The target is a bacterial Mth938-like domain-containing protein. Its site centres on a helix bearing lysines, an arginine and hydrophobic side chains, flanked by strands and loops. The binder is a nanobody, numbered sequentially rather than by an antibody scheme. All structures and binding effects here are computed estimates, still to be confirmed by experiment.

Target sequence: MITGYRFGKIVIDGKPFTHDLILIGNEIKPDWWRTESHRLDIEDIRSVIEEAHPTILVLGAGKFGMMKVPEETKNWLTAQGVQLIVETTGKAVKIYNRLSETQNIVGAFHISC

Starting nanobody: QVQLQESGGGLVQAGSSLRLACAATGSSVSDLFVGWYRQAPGKQRGMVAIILTSGQTVYADSVKGRFTISRDNAKNTVYLQMNSLKPEDTATYYCHAFNSDSDEYEDDYDEYWGQGTQVTVSS

In silico complex, binder last:
């Protein structure tokens, strides 16, 4: 459960993290890295989507929402049966907490700009 | 001081439709994440549908294809259109909102609940 967020810091069950990360249910995948920091390519999420088979991916697109999702990534997610939700990370963490109790979801969070 | 007032509940037969309304005061619904939750006796309250500020929607699996959440900014109201109602949909339905203005999250954030409206579906 995400218990806090501010620029450069996300808190999960009271534990602070200062790097981008992915949540799969109760599992934390820390130090999530992307080839382009402000773009979500298929390869940045392929293994997580194939591991978890979520129905929803919640993307925290950074404090100011600067991360972009190319159309090919959106189309690939749709083909995998995944509904993509993109918000600023502060909003995304709230949505993730609301949905994670009853939905099969993955959260991918960019925690800085 | 956001306040939420639900209306539109009632007693209906299975297969009927109802439209719930959640009227907001104190803030624009376009600045809120708004959702409908329901609670049957002896069960935990569960998400039914959420509409995001972007207009994107999420539904519980049990209501997909039957229920539609929508927002009317001019009336400052969020609706839940409930079609093909089943006895299993019998519950108190609550409107819920939380503030989307902050780009930060602590466990202490502004959220608001209505008082609930009863929906009873007879077989």

## Round 1: Val58 and Ser100

The binder's Val58, in CDR2, rests against target Leu99, and its Ser100, in CDR3, against target Lys91. Does changing Val58 to Lys and Ser100 to Gly bring stronger predicted binding than the starting design's?

No, it weakens greatly, and no reliable pose emerges. A charge beside leucine or a floppier loop could be responsible.

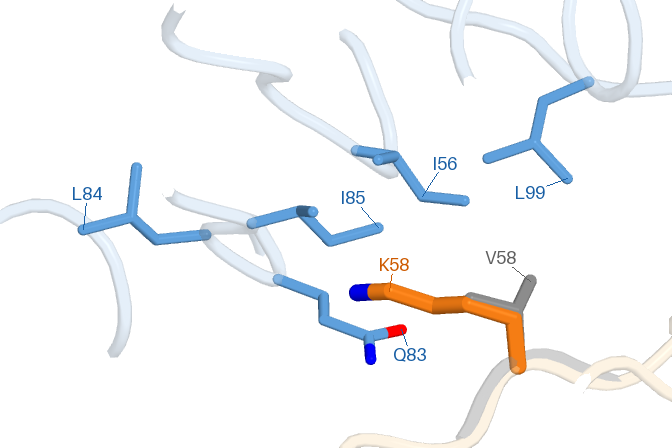
Val58 to Lys, overlaid on the earlier pose near target Ile85 and Leu99, with the old side chain gray, the new orange and target residues blue. These views use one predicted model apiece and draw its polar contacts as dashes; the text goes by what most predictions agree on, which may be fewer bonds.

## Round 2: Thr53

Thr53, in CDR2, only grazes target Glu87 and Lys91. How should Thr53 to Val rank against the starting design in predicted binding?

About level. Valine makes no lasting contact, suggesting that the threonine hydroxyl contributes little in this design.

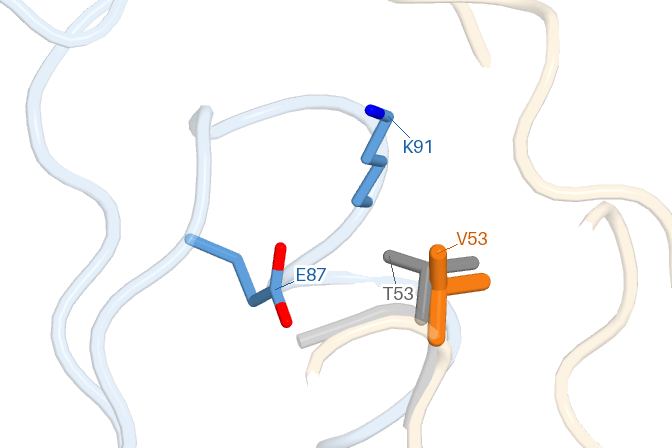
Thr53 to Val, near target Glu87 and Lys91.

## Round 3: Gln56

The binder's Gln56, in CDR2, hydrogen-bonds to the backbone of target Leu84 and lies against Ile85. Briefly, what does Gln56 to Phe do to predicted binding?

It impairs it severely, leaving no dependable pose. The target's strand probably needs a hydrogen-bonding partner, which a phenyl ring cannot be.

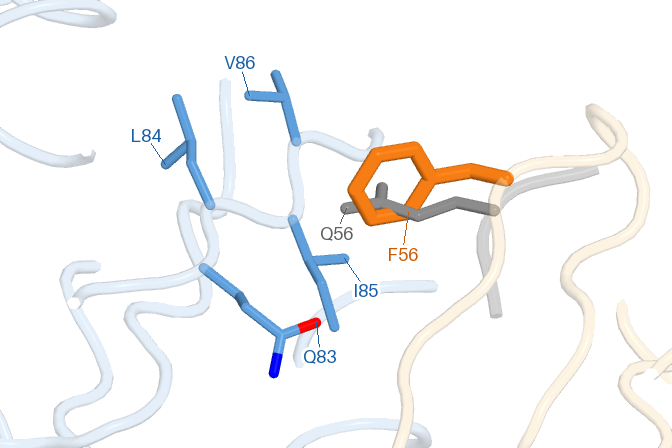
Gln56 to Phe, near target Leu84, Ile85 and Val86.

## Round 4: Thr53 and Asp107

Thr53 is peripheral, while CDR3's Asp107 lies against target Thr3, backbone bonded to backbone. How would Thr53 to Lys with Asp107 to Tyr change modelled engagement?

Hardly at all. Lys53 sits near the like charge of target Lys91, and Tyr107 trades the Thr3 contacts for target Met1. The effects may be small or may cancel.

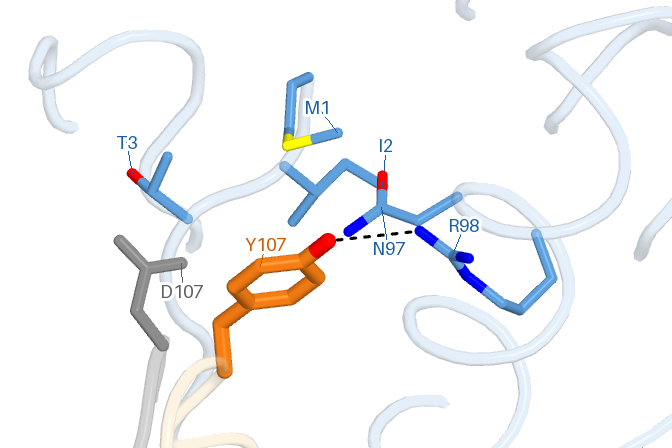
Asp107 to Tyr, near target Met1, Ile2 and Thr3.

## Round 5: Phe33 and Phe98

Phe33, in CDR1, covers target Lys91 and Ile95; the binder's Phe98, in CDR3, covers target Lys94 and Arg98. Does Phe33 to Met with Phe98 to Glu strengthen predicted binding?

No, it roughly matches the starting design. Met33 contacts target Ile95 and Arg98, and Glu98 forms a salt bridge with that arginine, perhaps offsetting the lost aromatic packing.

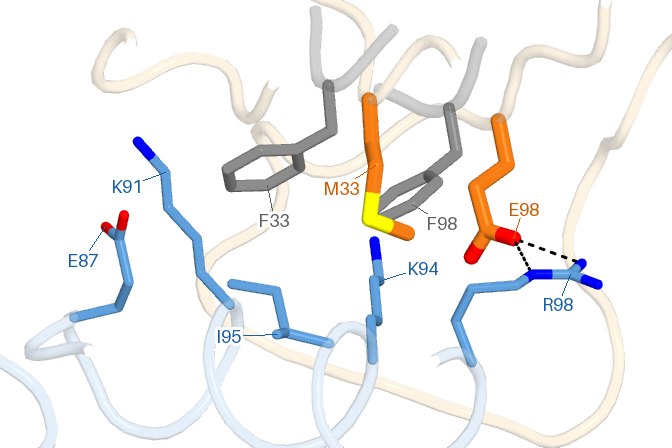
Phe33 to Met and Phe98 to Glu, near target Lys94, Ile95 and Arg98.

## Round 6: Glu104

CDR3's Glu104 touches target Arg6 and forms a salt bridge with Lys63. Where should Glu104 to Asp rank in predicted binding?

Alongside the starting design. The shorter acid keeps both interactions, so exact length seems unimportant here.

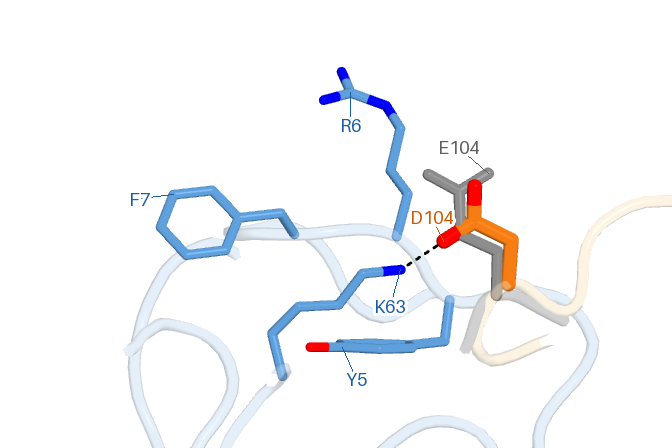
Glu104 to Asp, near target Arg6 and Lys63.

## Round 7: Tyr105 and Tyr109

In CDR3, Tyr105 spreads over target Ile2, Thr3, Gly4, Val93 and Lys94, hydrogen-bonding to Asn97 and the Tyr5 backbone. Tyr109 merely brushes target Arg98. In short, what do Tyr105 to Ala and Tyr109 to Ala do to predicted binding?

Very little. Ala105 keeps only the backbone bond, and Ala109 has no stable contact. New hydrogen bonds, from Ser54 to target Glu87 and from the Ser102 backbone to target Lys94, may compensate.

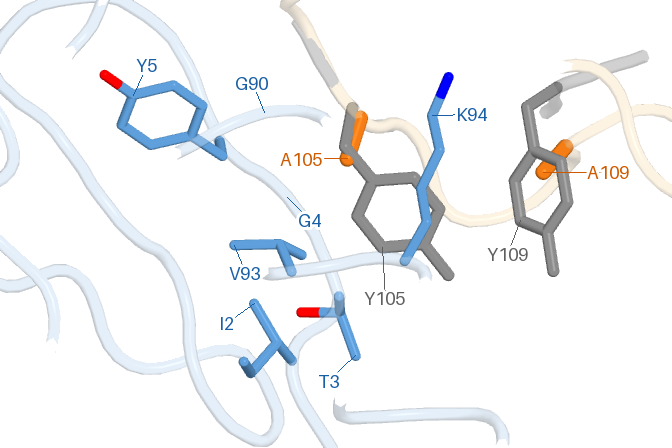
Tyr105 to Ala and Tyr109 to Ala, near target Thr3, Tyr5 and Val93.

## Round 8: Ser102

Ser102, in CDR3, scarcely reaches target Lys91 and Lys94. How would Ser102 to Asp change modelled engagement?

It strengthens it, giving a new best design so far. Asp102 nestles against target Gly90 and Lys91 and hydrogen-bonds to Thr88 and, through its backbone, Lys63. An acid plausibly suits these lysine-rich surroundings. In CDR2, Thr53, Ser54 and Gln56 form hydrogen bonds to target Lys91, Glu87 and the Val86 backbone respectively, though Gln56 lets go of Leu84.

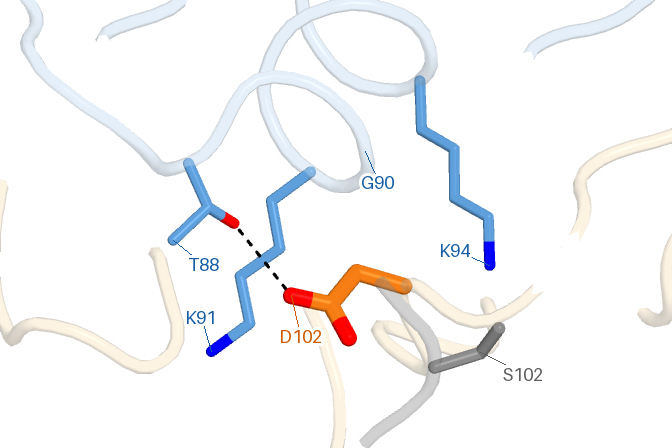
Ser102 to Asp, near target Thr88, Gly90 and Lys91.

## Round 9: Asn99

The binder's Asn99, in CDR3, hydrogen-bonds through its backbone to target Lys94. Does Asn99 to Ser bring stronger predicted binding than the best design so far?

No, the two are comparable. Serine preserves the bond, as expected of a backbone interaction, and is not kept.

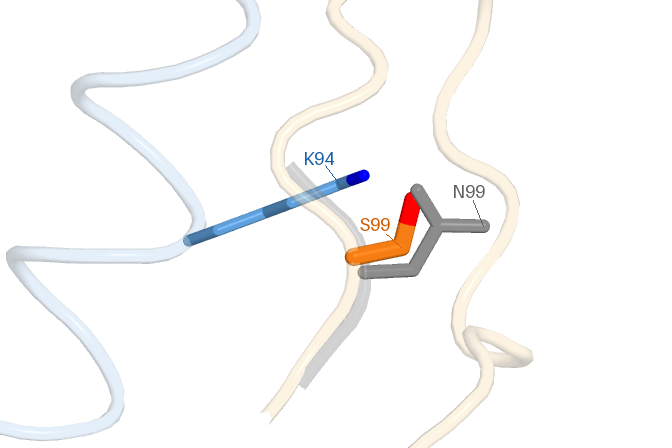
Asn99 to Ser, near target Lys94.

## Round 10: Phe33 and Phe98

The binder's two phenylalanines cover target Lys91, Lys94, Ile95 and Arg98. How should Phe33 to Leu with Phe98 to Asp rank in predicted binding?

Far below the best design so far. Leu33 touches only target Ile95, while Asp98 forms a salt bridge with target Arg98. Methionine and glutamate were tolerated in the starting design, so these shorter replacements may cover the helix too poorly, though neither can be blamed individually.

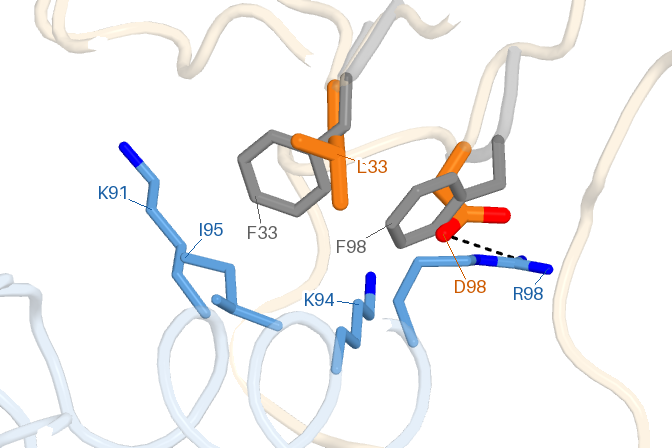
Phe33 to Leu and Phe98 to Asp, near target Lys91, Ile95 and Arg98.

## Round 11: Glu106

CDR3's Glu106 makes only glancing contact with target Thr3 and Gly4. Briefly, what does Glu106 to Pro do to predicted binding?

It improves it, and Pro106 joins Asp102 in the best design so far. Proline settles against target Ile2, Thr3, Gly4, Val93 and Lys94, its backbone hydrogen-bonding to Asn97. Its rigid, nonpolar ring probably steadies the loop on the patch Tyr105 originally covered. Asp102 exchanges its hydrogen bonds for a salt bridge with target Lys63.

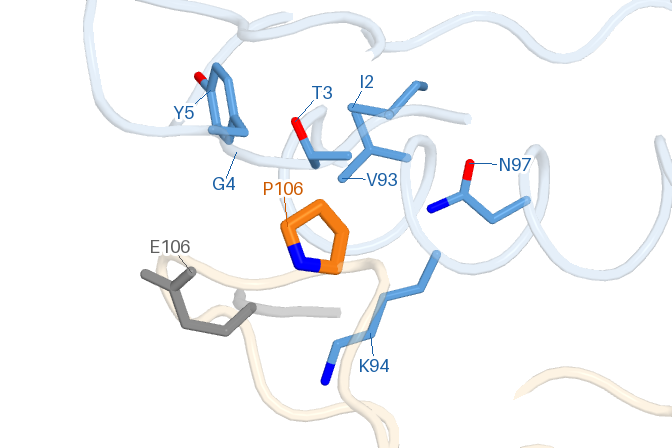
Glu106 to Pro, with the old binder overlaid on the new pose, near target Ile2, Val93 and Asn97.

## Round 12: Asp102

Asp102 now pairs with target Lys63 and rests on Gly90. How would returning Asp102 to Ser change modelled engagement?

It weakens it sharply. Serine only skims target Lys94, and the backbone bonds from Asp101 to target Lys94 and from Pro106 to target Asn97 disappear. The aspartate appears to anchor the surrounding loop, and it stays.

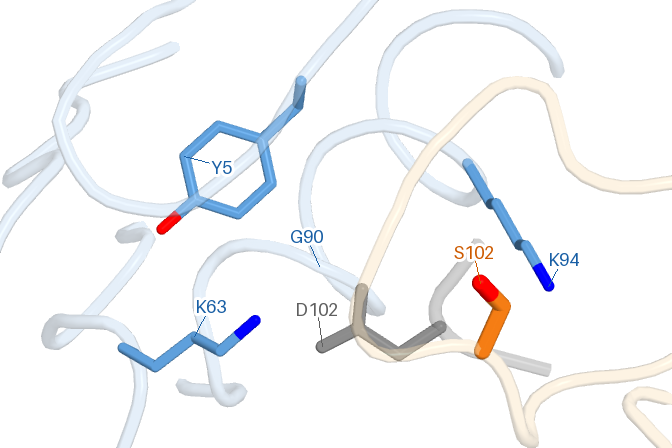
Asp102 to Ser, near target Lys63, Gly90 and Lys94.

## Round 13: Tyr59

Tyr59, in CDR2, is barely within reach of target Gln83. Does Tyr59 to Gly strengthen predicted binding?

No, it matches the best design so far. The backbone bond to target Gln83 passes from Thr57 to Gly59, and Val58 moves from target Leu99 to target Ile56 and Gln83. The segment seems to shift without net gain.

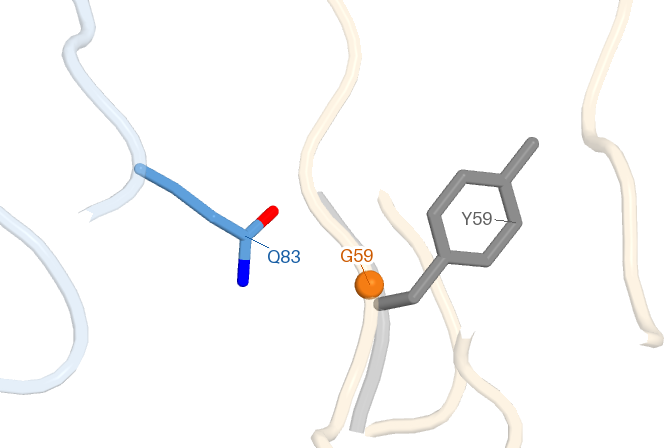
Tyr59 to Gly, near target Gln83.

## Round 14: Ser100

Ser100 now only lightly touches target Lys91 and Lys94. Where should Ser100 to Asn rank in predicted binding?

Far below the best design so far. Asn100 presses on target Lys91, while Thr53 loses its bond to that lysine and Val58 leaves target Leu99. The larger side chain may crowd the interface.

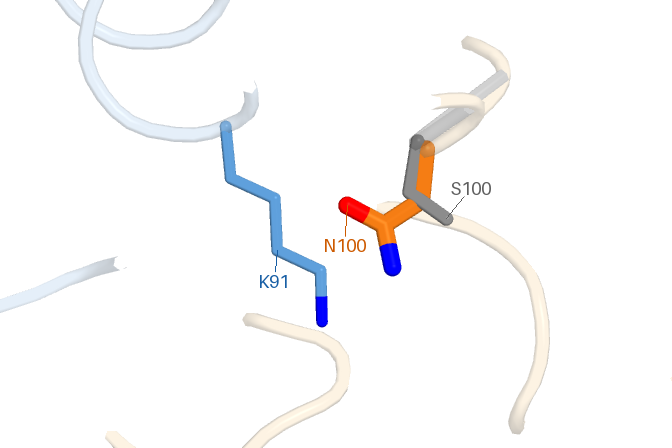
Ser100 to Asn, near target Lys91.

## Round 15: Asn99 and Asp101

In CDR3, Asn99 now just grazes target Lys94, to which Asp101's backbone is hydrogen-bonded. In short, what do Asn99 to Ser and Asp101 to Asn do to predicted binding?

They improve it, and both enter the best design so far. Each new residue bonds to target Lys94 through its backbone. Ser99 alone was neutral in an earlier design, but Asn101 is never tried alone, so the credit belongs to the pair. The contacts explain little of the gain.

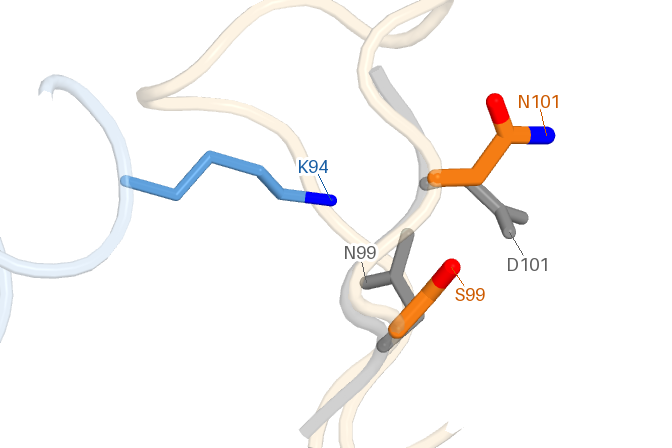
Asn99 to Ser and Asp101 to Asn, near target Lys94.

## Round 16: Thr53

Thr53 sits at the fringe of target Lys91. How would Thr53 to Val change modelled engagement in this design?

It weakens it, so threonine stays. Valine makes no persistent contact, and Asp102 slips off target Gly90. The substitution was neutral in round 2, so the hydroxyl may matter only alongside the altered CDR3.

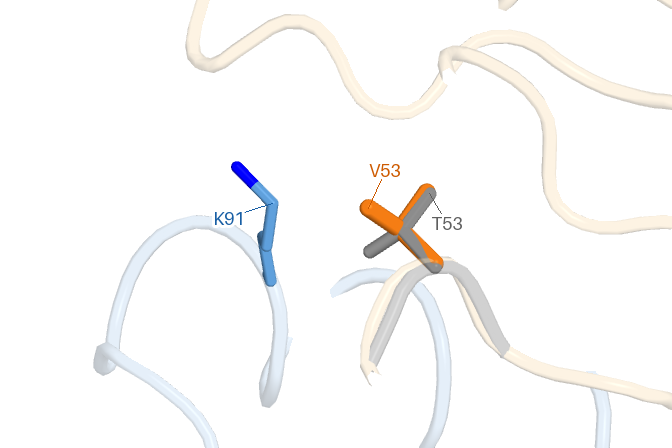
Thr53 to Val, near target Lys91.

## The overall best design

The best design carries Asn99 to Ser, Asp101 to Asn, Ser102 to Asp and Glu106 to Pro. Its predicted binding is far better than the starting design's, with a confidently modelled interface.

Final nanobody: QVQLQESGGGLVQAGSSLRLACAATGSSVSDLFVGWYRQAPGKQRGMVAIILTSGQTVYADSVKGRFTISRDNAKNTVYLQMNSLKPEDTATYYCHAFSSNDDEYPDDYDEYWGQGTQVTVSS

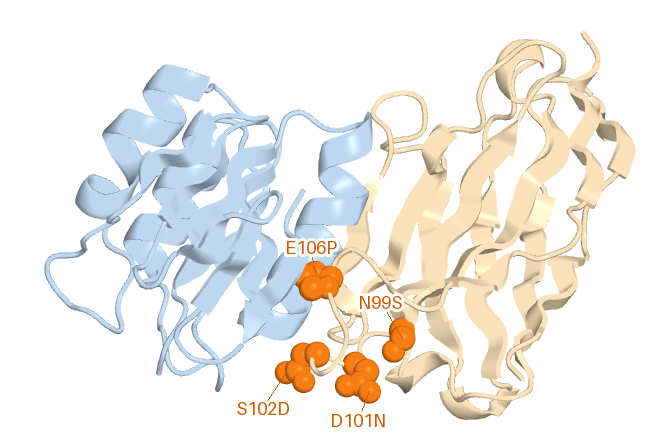
The whole final complex, with the target pale blue, the binder pale orange and side chains that differ from the start as orange spheres.

## What this target wants

The predictions favor broad coverage of the target helix at Lys91, Lys94, Ile95 and Arg98. The binder supplies it through Phe33 and Phe98, while its Tyr37, His96, Tyr109 and Glu111 give target Arg98 polar partners.

In CDR3, they favor aspartate at 102 beside target Gly90, proline at 106 against target Ile2 and Val93, a small serine at 100, and Ser99 with Asn101, whose backbones hold target Lys94. In CDR2, they favor hydrogen-bonding side chains at 53 and 56, with Gln56 meeting the target strand at Val86 and Glu87.

They argue against phenylalanine at binder position 56, asparagine at 100, serine at 102 and, with the altered CDR3, valine at 53. The pairs Leu33 with Asp98 and Lys58 with Gly100 also fare badly. Although the site is rich in positive charge, a salt bridge alone does not guarantee better predicted binding.